# A nanobody against cytochrome c oxidase subunit 6B2-like

The target was cytochrome c oxidase subunit 6B2-like from Syrphini.

Target sequence: MPKKKEPVEIKLGSVPKDPRFPSQNQTRYCYESYCDYFRCMKKLEVGQDQESCNYFKKAFTVMCPNDWISKWNDQREAGTFPGRI

Starting nanobody, numbered sequentially along the chain: QVQLVETGGGLVQTGGSLRLSCKASGRLKKNYIIGWFRQAPGKERDFVAKIDMVTYERTYADSVKGRFTISRDNASNMVYLLMNNLKPEDTAVYYCAAADSSDDDYELVSDYGYWGQGTQVTVSS

Structure prediction before any mutation:
Amino acid sequence: MPKKKEPVEIKLGSVPKDPRFPSQNQTRYCYESYCDYFRCMKKLEVGQDQESCNYFKKAFTVMCPNDWISKWNDQREAGTFPGRI
Amino acid sequence: QVQLVETGGGLVQTGGSLRLSCKASGRLKKNYIIGWFRQAPGKERDFVAKIDMVTYERTYADSVKGRFTISRDNASNMVYLLMNNLKPEDTAVYYCAAADSSDDDYELVSDYGYWGQGTQVTVSS
């Protein structure tokens, strides 16, 4: 669905805790958004709108410390990143 | 204010190599892009390469893919353009540019708000 980059709506009752506020959940949400961005970008076809992937980029850019992003980027370039991307 | 300074231009023979450097200083947002453009005499400024400083993703113009490599050094806030297998048609003034937004492709001159003064690259036969 290229026309709409839906933010994840976290409904009360289906998610026991908003992952963006507790520090441990925020860390997981940061990491998951980072991985989701690169998985999304890998799946794009030529001519596809990358705007839906940019939702994940905005999320991890806000949620992740710069040092973590830098380290993960270095790991991706070295082929040692542990995440599924 | 953001300042960009290019260095490393010069004269090189066909088939040779050259590395350009771009030093960015001043206040850039976390989300910024560094791009390289070039302008041959009588032509418009054309996209060469860019790097996203948040994700380290790189993009190259088709005419330079496989020959040019953009890289970065976070410690010195430097971006490099390594140019291999140079051809006479690579002769141009090369410009480093910066944009402090993360939402576009950033392959157009109009996408960049900050520019260096340029460095001449001349490739002789």

All structures and binding outcomes here came from computation, and none was measured.

## Step 1. Asp100Ser

Asp100Ser, in CDR3, was expected to make no real difference to binding. Neither side chain kept a steady contact with the target, so the lost charge apparently had little role there. The starting design remained the current lead.

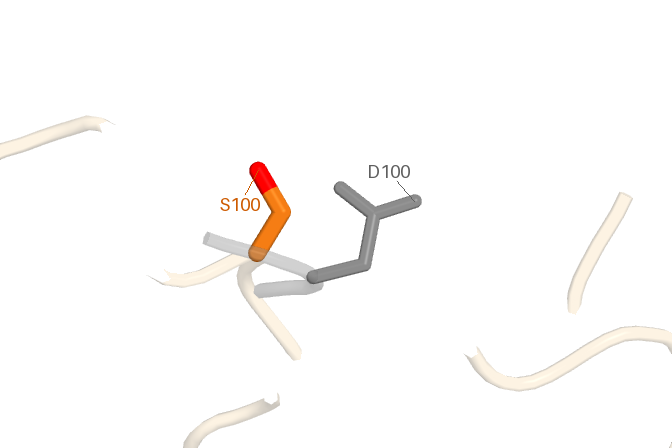
Asp100Ser, with no target residue near enough to draw; close-ups show the old side chain in gray, the new in orange and target residues in blue. Dashes in these pictures mark polar contacts in a single prediction; the description keeps to bonds found in a majority of the models.

## Step 2. Asp52Gly and Tyr56Leu

With Asp52Gly and Tyr56Leu in CDR2, the nanobody was far less likely to bind, by the model. Asp52 had formed a salt bridge with the target's Lys57, while Tyr56 had hydrogen-bonded to its Ser70 and rested against Asn73 and Glu77. Neither replacement offered a polar side chain, but the mutant could not be placed reliably, so its contacts were unknown. The pair was dropped.

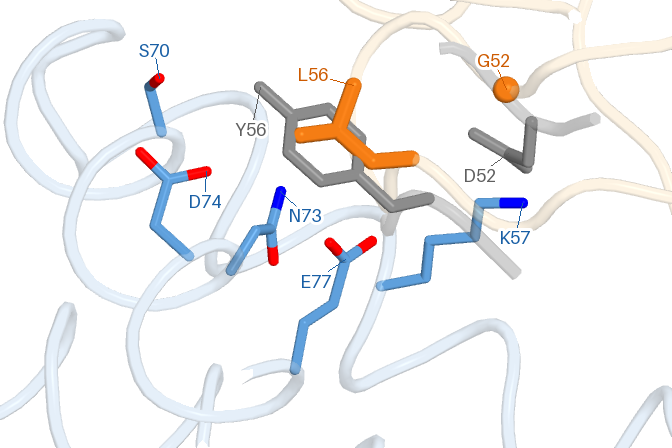
Asp52Gly and Tyr56Leu beside target Lys57, Ser70, Asn73 and Glu77.

## Step 3. Ser102Phe and Asp105Arg

The CDR3 mutations Ser102Phe and Asp105Arg were expected to help. Ser102 had only grazed the target's Asn54, whereas Phe102 lay against its Lys57 and Lys58, whose long hydrocarbon stems suit an aromatic ring. Asp105 had brushed target Gln50, and Arg105 found no steady partner. Elsewhere, binder Thr55 lost touch with target Lys57, and binder Asp104 came near the like-charged target Asp49.

The new packing was a plausible cause, although the two mutations were not separated. This design became the current lead.

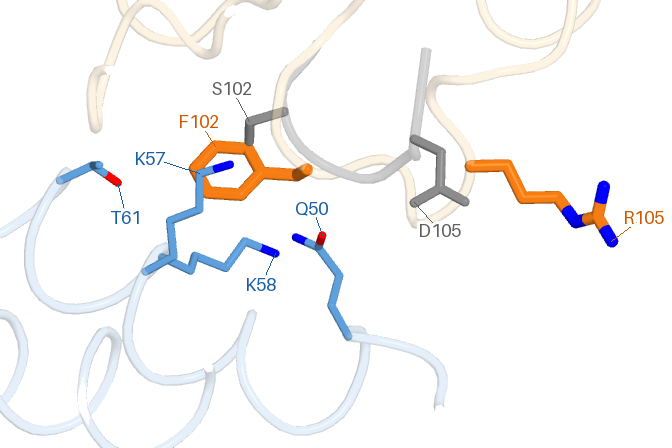
Ser102Phe and Asp105Arg near target Gln50, Lys57, Lys58 and Thr61.

## Step 4. Thr55Val and Tyr56Asn

Combining Thr55Val and Tyr56Asn in CDR2 was expected to hurt badly. Valine kept threonine's packing against target Tyr37 and Phe38 and its backbone hydrogen bond to Arg76, and also reached Phe60. Asn56 hydrogen-bonded to target Glu77 but lost the tyrosine's packing and its bond to Ser70. Binder Glu57 also left target Phe38. Losing the ring or the threonine hydroxyl may have mattered, and neither mutation was kept.

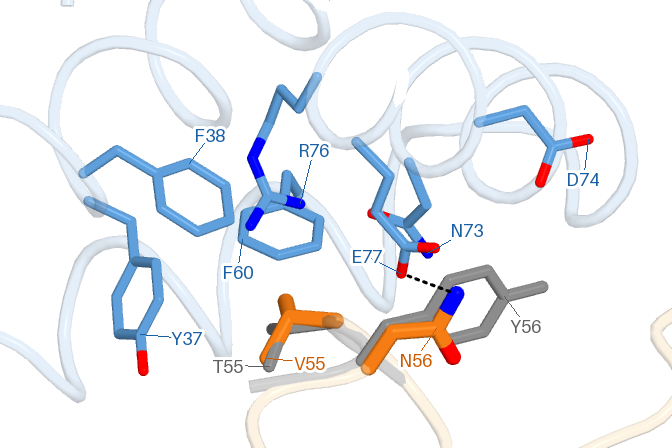
Thr55Val and Tyr56Asn with target Tyr37, Phe38, Phe60, Asn73 and Glu77.

## Step 5. Asp104Asn

Asp104Asn left the nanobody about as likely to bind, by the model. The neutral amide ended the like-charge pairing with target Asp49 and only skimmed Gln50, while binder Phe102 gained contact with target Thr61. The repulsion had perhaps been mild, and the current lead stood.

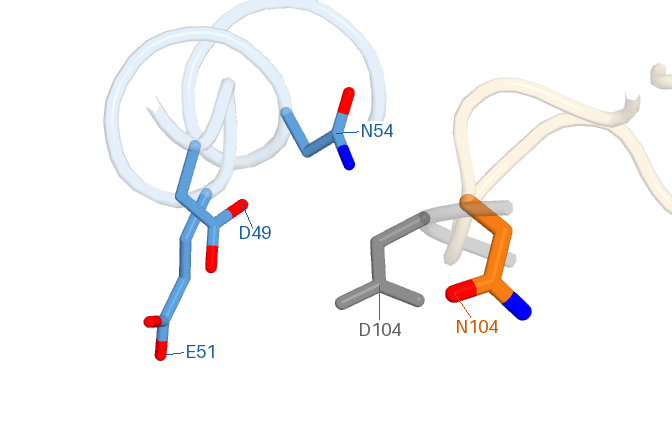
Asp104Asn near target Asp49, Glu51 and Asn54.

## Step 6. Lys30Tyr and Asp52Pro

Lys30Tyr in CDR1, together with Asp52Pro, made binding much less likely, by the model. Lys30 had hydrogen-bonded to the target's Asn66 and to the backbone of its Thr61 and Cys64, where carbonyl oxygens suit a lysine's amino group. Tyr30 merely leaned on Asn66, and Pro52 gave up the salt bridge to target Lys57. New hydrogen bonds from binder Tyr56 to target Asp74, and from the Phe102 backbone to target Lys57, apparently did not compensate. Both mutations were discarded.

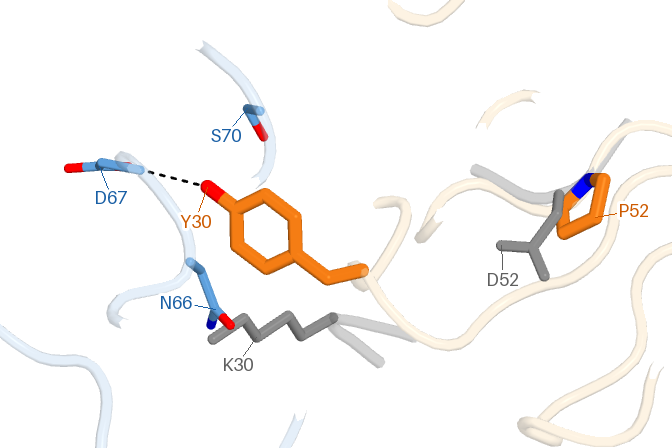
Lys30Tyr and Asp52Pro, with the old binder laid onto the new pose, beside target Asn66, Asp67 and Ser70.

## Step 7. Asp52Trp and Tyr106Asp

A large drop in the modelled likelihood of binding followed Asp52Trp and Tyr106Asp. Trp52 made only glancing contact with target Lys57 in place of the salt bridge. Position 106, in CDR3, had no steady partner before or after. The lost ion pair was the visible explanation, though an effect on the shape of CDR3 could not be excluded. The current lead was retained.

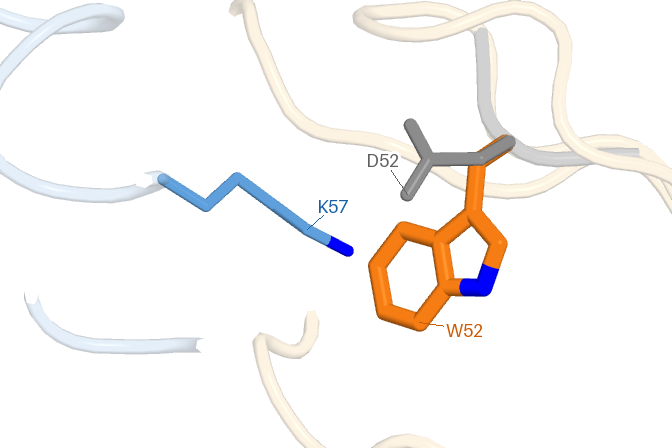
Asp52Trp facing target Lys57.

## Step 8. Tyr56Pro

On its own, Tyr56Pro was expected to hurt severely. Proline still touched target Asn73 but lost the contacts with Ser70 and Glu77. Binder Glu57 also lost its packing on target Phe38, and binder Phe102 its packing on target Lys57. Besides removing the aromatic ring, proline may have distorted CDR2 through its constrained backbone. Tyr56 stayed.

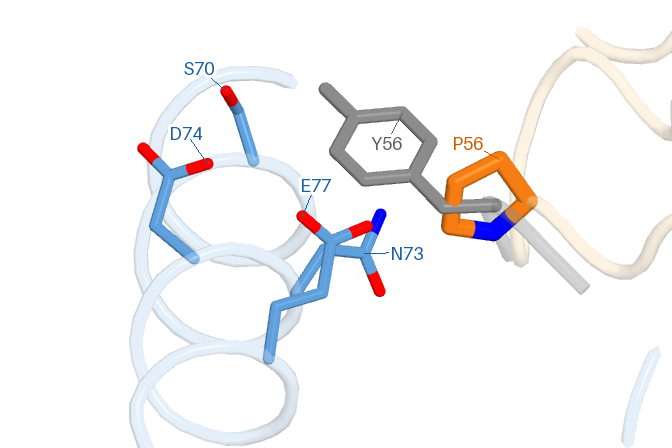
Tyr56Pro beside target Ser70, Asn73, Asp74 and Glu77.

## Step 9. Thr55Ser and Ser101Tyr

The design carrying Thr55Ser and Ser101Tyr was much less likely to bind, by the model. Without threonine's methyl group, Ser55 kept target Phe38 and the bond to Arg76 but lost Tyr37. In CDR3, the Ser101 backbone had hydrogen-bonded to target Lys57, whereas Tyr101 made no lasting contact. Binder Lys30 also lost its bond to target Cys64. Either mutation could have been responsible, and both were set aside.

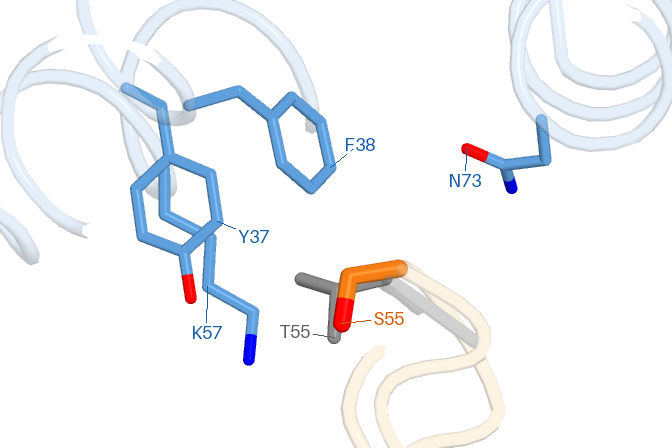
Thr55Ser, with the old binder laid onto the new pose, near target Tyr37, Phe38, Lys57 and Asn73.

## Step 10. Thr55Asp

Thr55Asp was expected to do considerable harm. Aspartate preserved threonine's contacts and added a hydrogen bond to target Tyr37 and a salt bridge to target Lys57. However, binder Glu57 lost its hold on target Tyr37 and Phe38. The new carboxylate may have displaced this neighboring acid, and shedding water beside aromatic rings is costly for a charged group. Thr55 was kept.

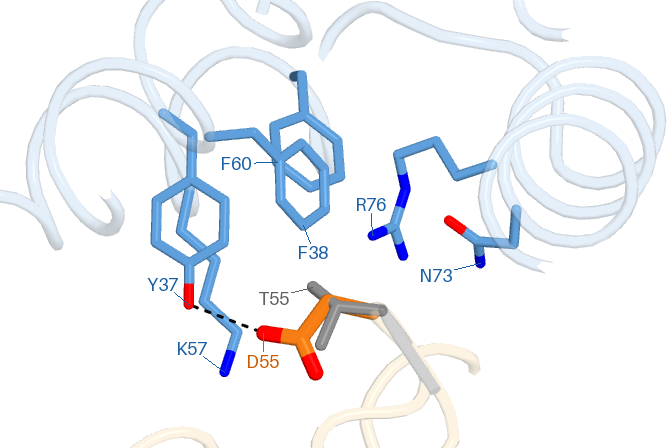
Thr55Asp among target Tyr37, Phe38, Lys57 and Arg76.

## Step 11. Tyr56Thr

Tyr56Thr made the nanobody less likely to bind, by the model. Threonine stayed against target Asn73 and hydrogen-bonded to Glu77, but lost the packing on Glu77 and the bond to Ser70. A short polar side chain seemed unable to replace the ring's broad surface, and the current lead was unchanged.

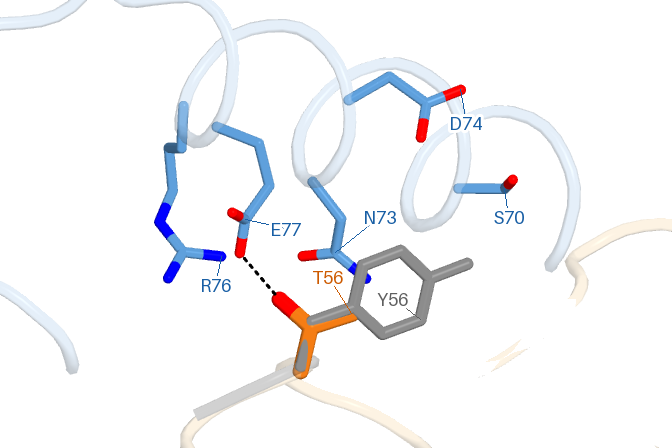
Tyr56Thr near target Ser70, Asn73 and Glu77.

## Step 12. Asp103Arg

With Asp103Arg in CDR3, the nanobody was more likely to bind, by the model. Asp103, paired with target Lys58 in the starting design, only grazed target Asn54 in the current lead. Arg103 hydrogen-bonded to Asn54 through its backbone. Binder Asn31 gained a hydrogen bond to target Lys57, while binder Phe102 and Asp104 settled against target Asn54 and Asp49, respectively.

Since the new bond used the backbone, the benefit was probably indirect: a less acidic loop may have sat more comfortably near target Asp49 and Glu51. This design became the current lead.

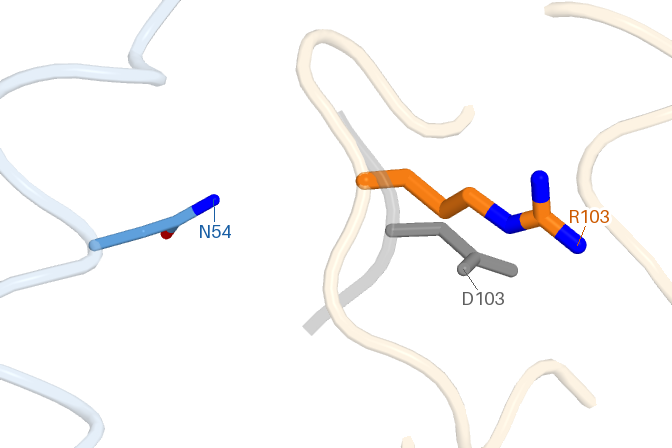
Asp103Arg beside target Asn54.

## Step 13. Thr55Trp and Phe102Ser

Together, Thr55Trp and Phe102Ser were expected to hurt greatly. The nanobody took a different pose, in which Trp55 spread over target Phe38, Lys57, Phe60, Ile69 and Asn73, and its backbone bonded to Tyr37 instead of Arg76. Ser102 retained none of the phenylalanine's packing on target Asn54, Lys57 and Lys58. Added bulk in CDR2, lost surface in CDR3 or both may have caused the shift. The pair was rejected.

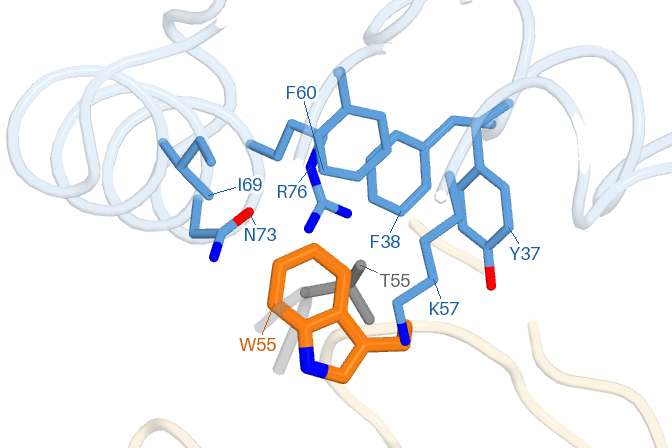
Thr55Trp with target Tyr37, Phe38, Lys57, Phe60, Ile69 and Asn73.

## Step 14. Tyr56Arg

Tyr56Arg was expected to hurt. In the current lead, the tyrosine lay against target Asn73 and Glu77. Arginine kept Asn73, hydrogen-bonded to Ser70 and formed salt bridges with Asp74 and Glu77, so the contacts did not readily explain the decline. Ion pairs exposed to water may have been worth less than the packing of a rigid ring. Tyr56 was retained.

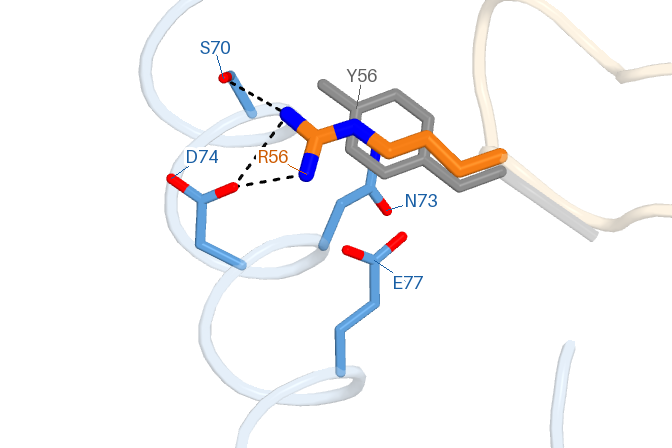
Tyr56Arg near target Ser70, Asn73, Asp74 and Glu77.

## Step 15. Asp52Asn and Arg105Val

Binding became far less likely, by the model, with Asp52Asn and Arg105Val. In the current lead, Arg105 formed a salt bridge with target Asp49, lay against it and hydrogen-bonded to the backbone of target Gly47. The mutations removed this charge along with the one that paired binder Asp52 with target Lys57. No trustworthy pose emerged, so the loss could not be apportioned, and neither was carried forward.

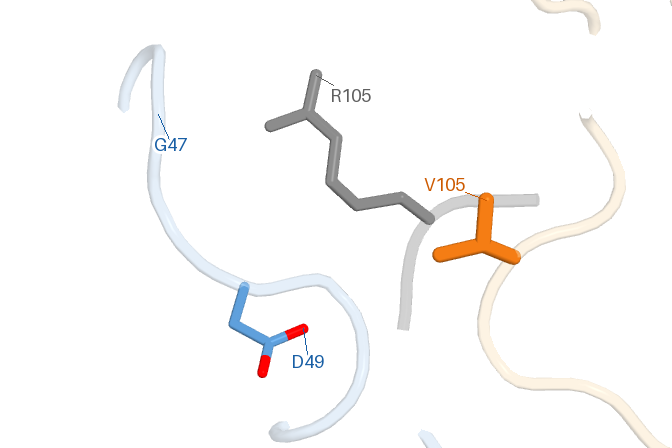
Arg105Val beside target Gly47 and Asp49.

## Step 16. Phe102Leu

Phe102Leu lowered the modelled likelihood of binding. Leucine still lay against target Lys57 and Lys58 but no longer reached Asn54. This suggested that the ring's size and flat shape mattered in addition to its hydrophobicity. Phe102 stayed.

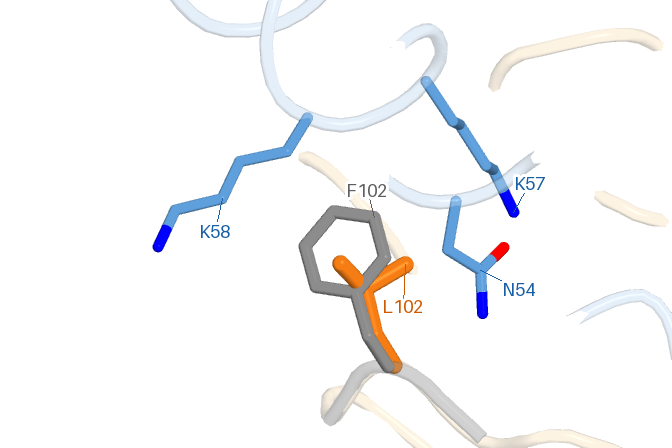
Phe102Leu against target Asn54, Lys57 and Lys58.

## Step 17. Phe102Leu and Asp104Glu

Pairing Phe102Leu with Asp104Glu was expected to hurt. This time leucine covered target Asn54 and Lys58 but missed Lys57. Glu104, like the aspartate, sat near the acidic target Asp49 and Glu51 and kept a backbone-to-backbone hydrogen bond with Gln50. Binder Arg105 lost its salt bridge to Asp49. The leucine alone could have accounted for the decline, and the current lead held.

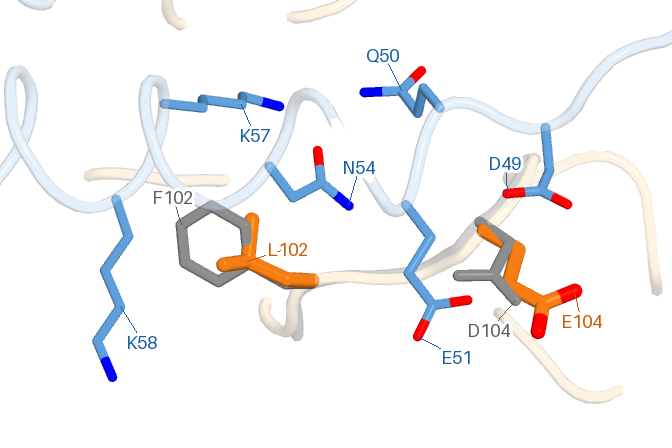
Phe102Leu and Asp104Glu with target Asp49, Gln50, Glu51, Asn54, Lys57 and Lys58.

## Step 18. Phe102Tyr and Tyr106His

Phe102Tyr with Tyr106His left the nanobody far less likely to bind, by the model. Tyr102 kept only the packing on target Lys58, and His106 lost the tyrosine's faint contact with target Gln50 and Lys57. Binder Asn31 and Arg103 lost their hydrogen bonds to target Lys57 and Asn54. The added hydroxyl or the change at 106 may have unseated CDR3, and neither was adopted.

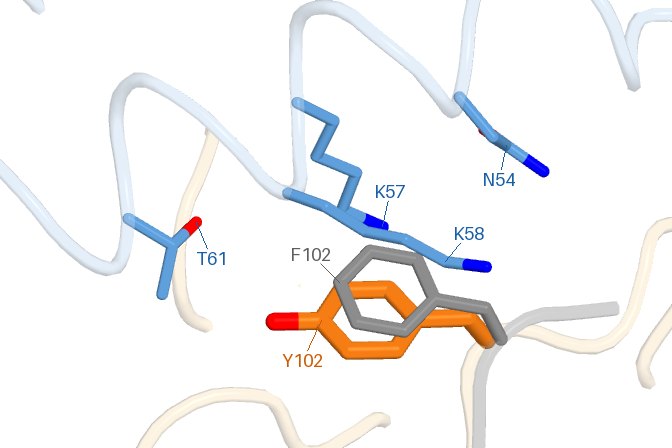
Phe102Tyr near target Asn54, Lys57, Lys58 and Thr61.

## The resulting design

The best design came from step 12 and carried Ser102Phe, Asp103Arg and Asp105Arg. It was far more likely to bind than the starting nanobody, by the model, although confidence in its interface was only moderate.

Final sequence: QVQLVETGGGLVQTGGSLRLSCKASGRLKKNYIIGWFRQAPGKERDFVAKIDMVTYERTYADSVKGRFTISRDNASNMVYLLMNNLKPEDTAVYYCAAADSFRDRYELVSDYGYWGQGTQVTVSS

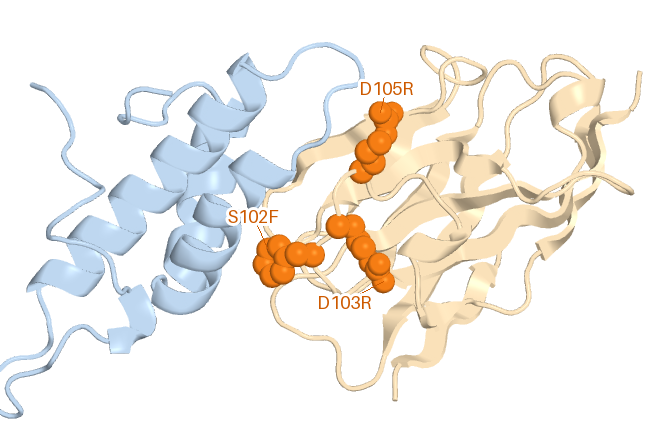
The final complex, with the target in pale blue, the nanobody in pale orange and the mutated side chains as orange spheres.

## What this target wants from a binder

In CDR2, the predictions favored the original residues: a compact, uncharged Thr55 against target Tyr37 and Phe38, and an aromatic Tyr56 across target Asn73 and Glu77. They also favored an acidic Asp52 opposite target Lys57 and, in CDR1, Lys30 bonding to target Thr61, Cys64 and Asn66, though these two were changed only alongside other mutations. Binder Val54, Glu57 and Arg58, which met target Phe60, Tyr37 and Glu77 respectively, were never varied.

In CDR3, the predictions favored phenylalanine at 102, spanning target Asn54, Lys57 and Lys58, and arginine at 103. Arginine at 105 suited target Asp49, although it was never tested alone. Removing the charge at 100 or 104 made little difference.

The predictions argued against losing the charge at 52, placing an acid at 55, or replacing the rings at 56 and 102. Extra salt bridges at 55 and 56 did not make up for the packing they displaced.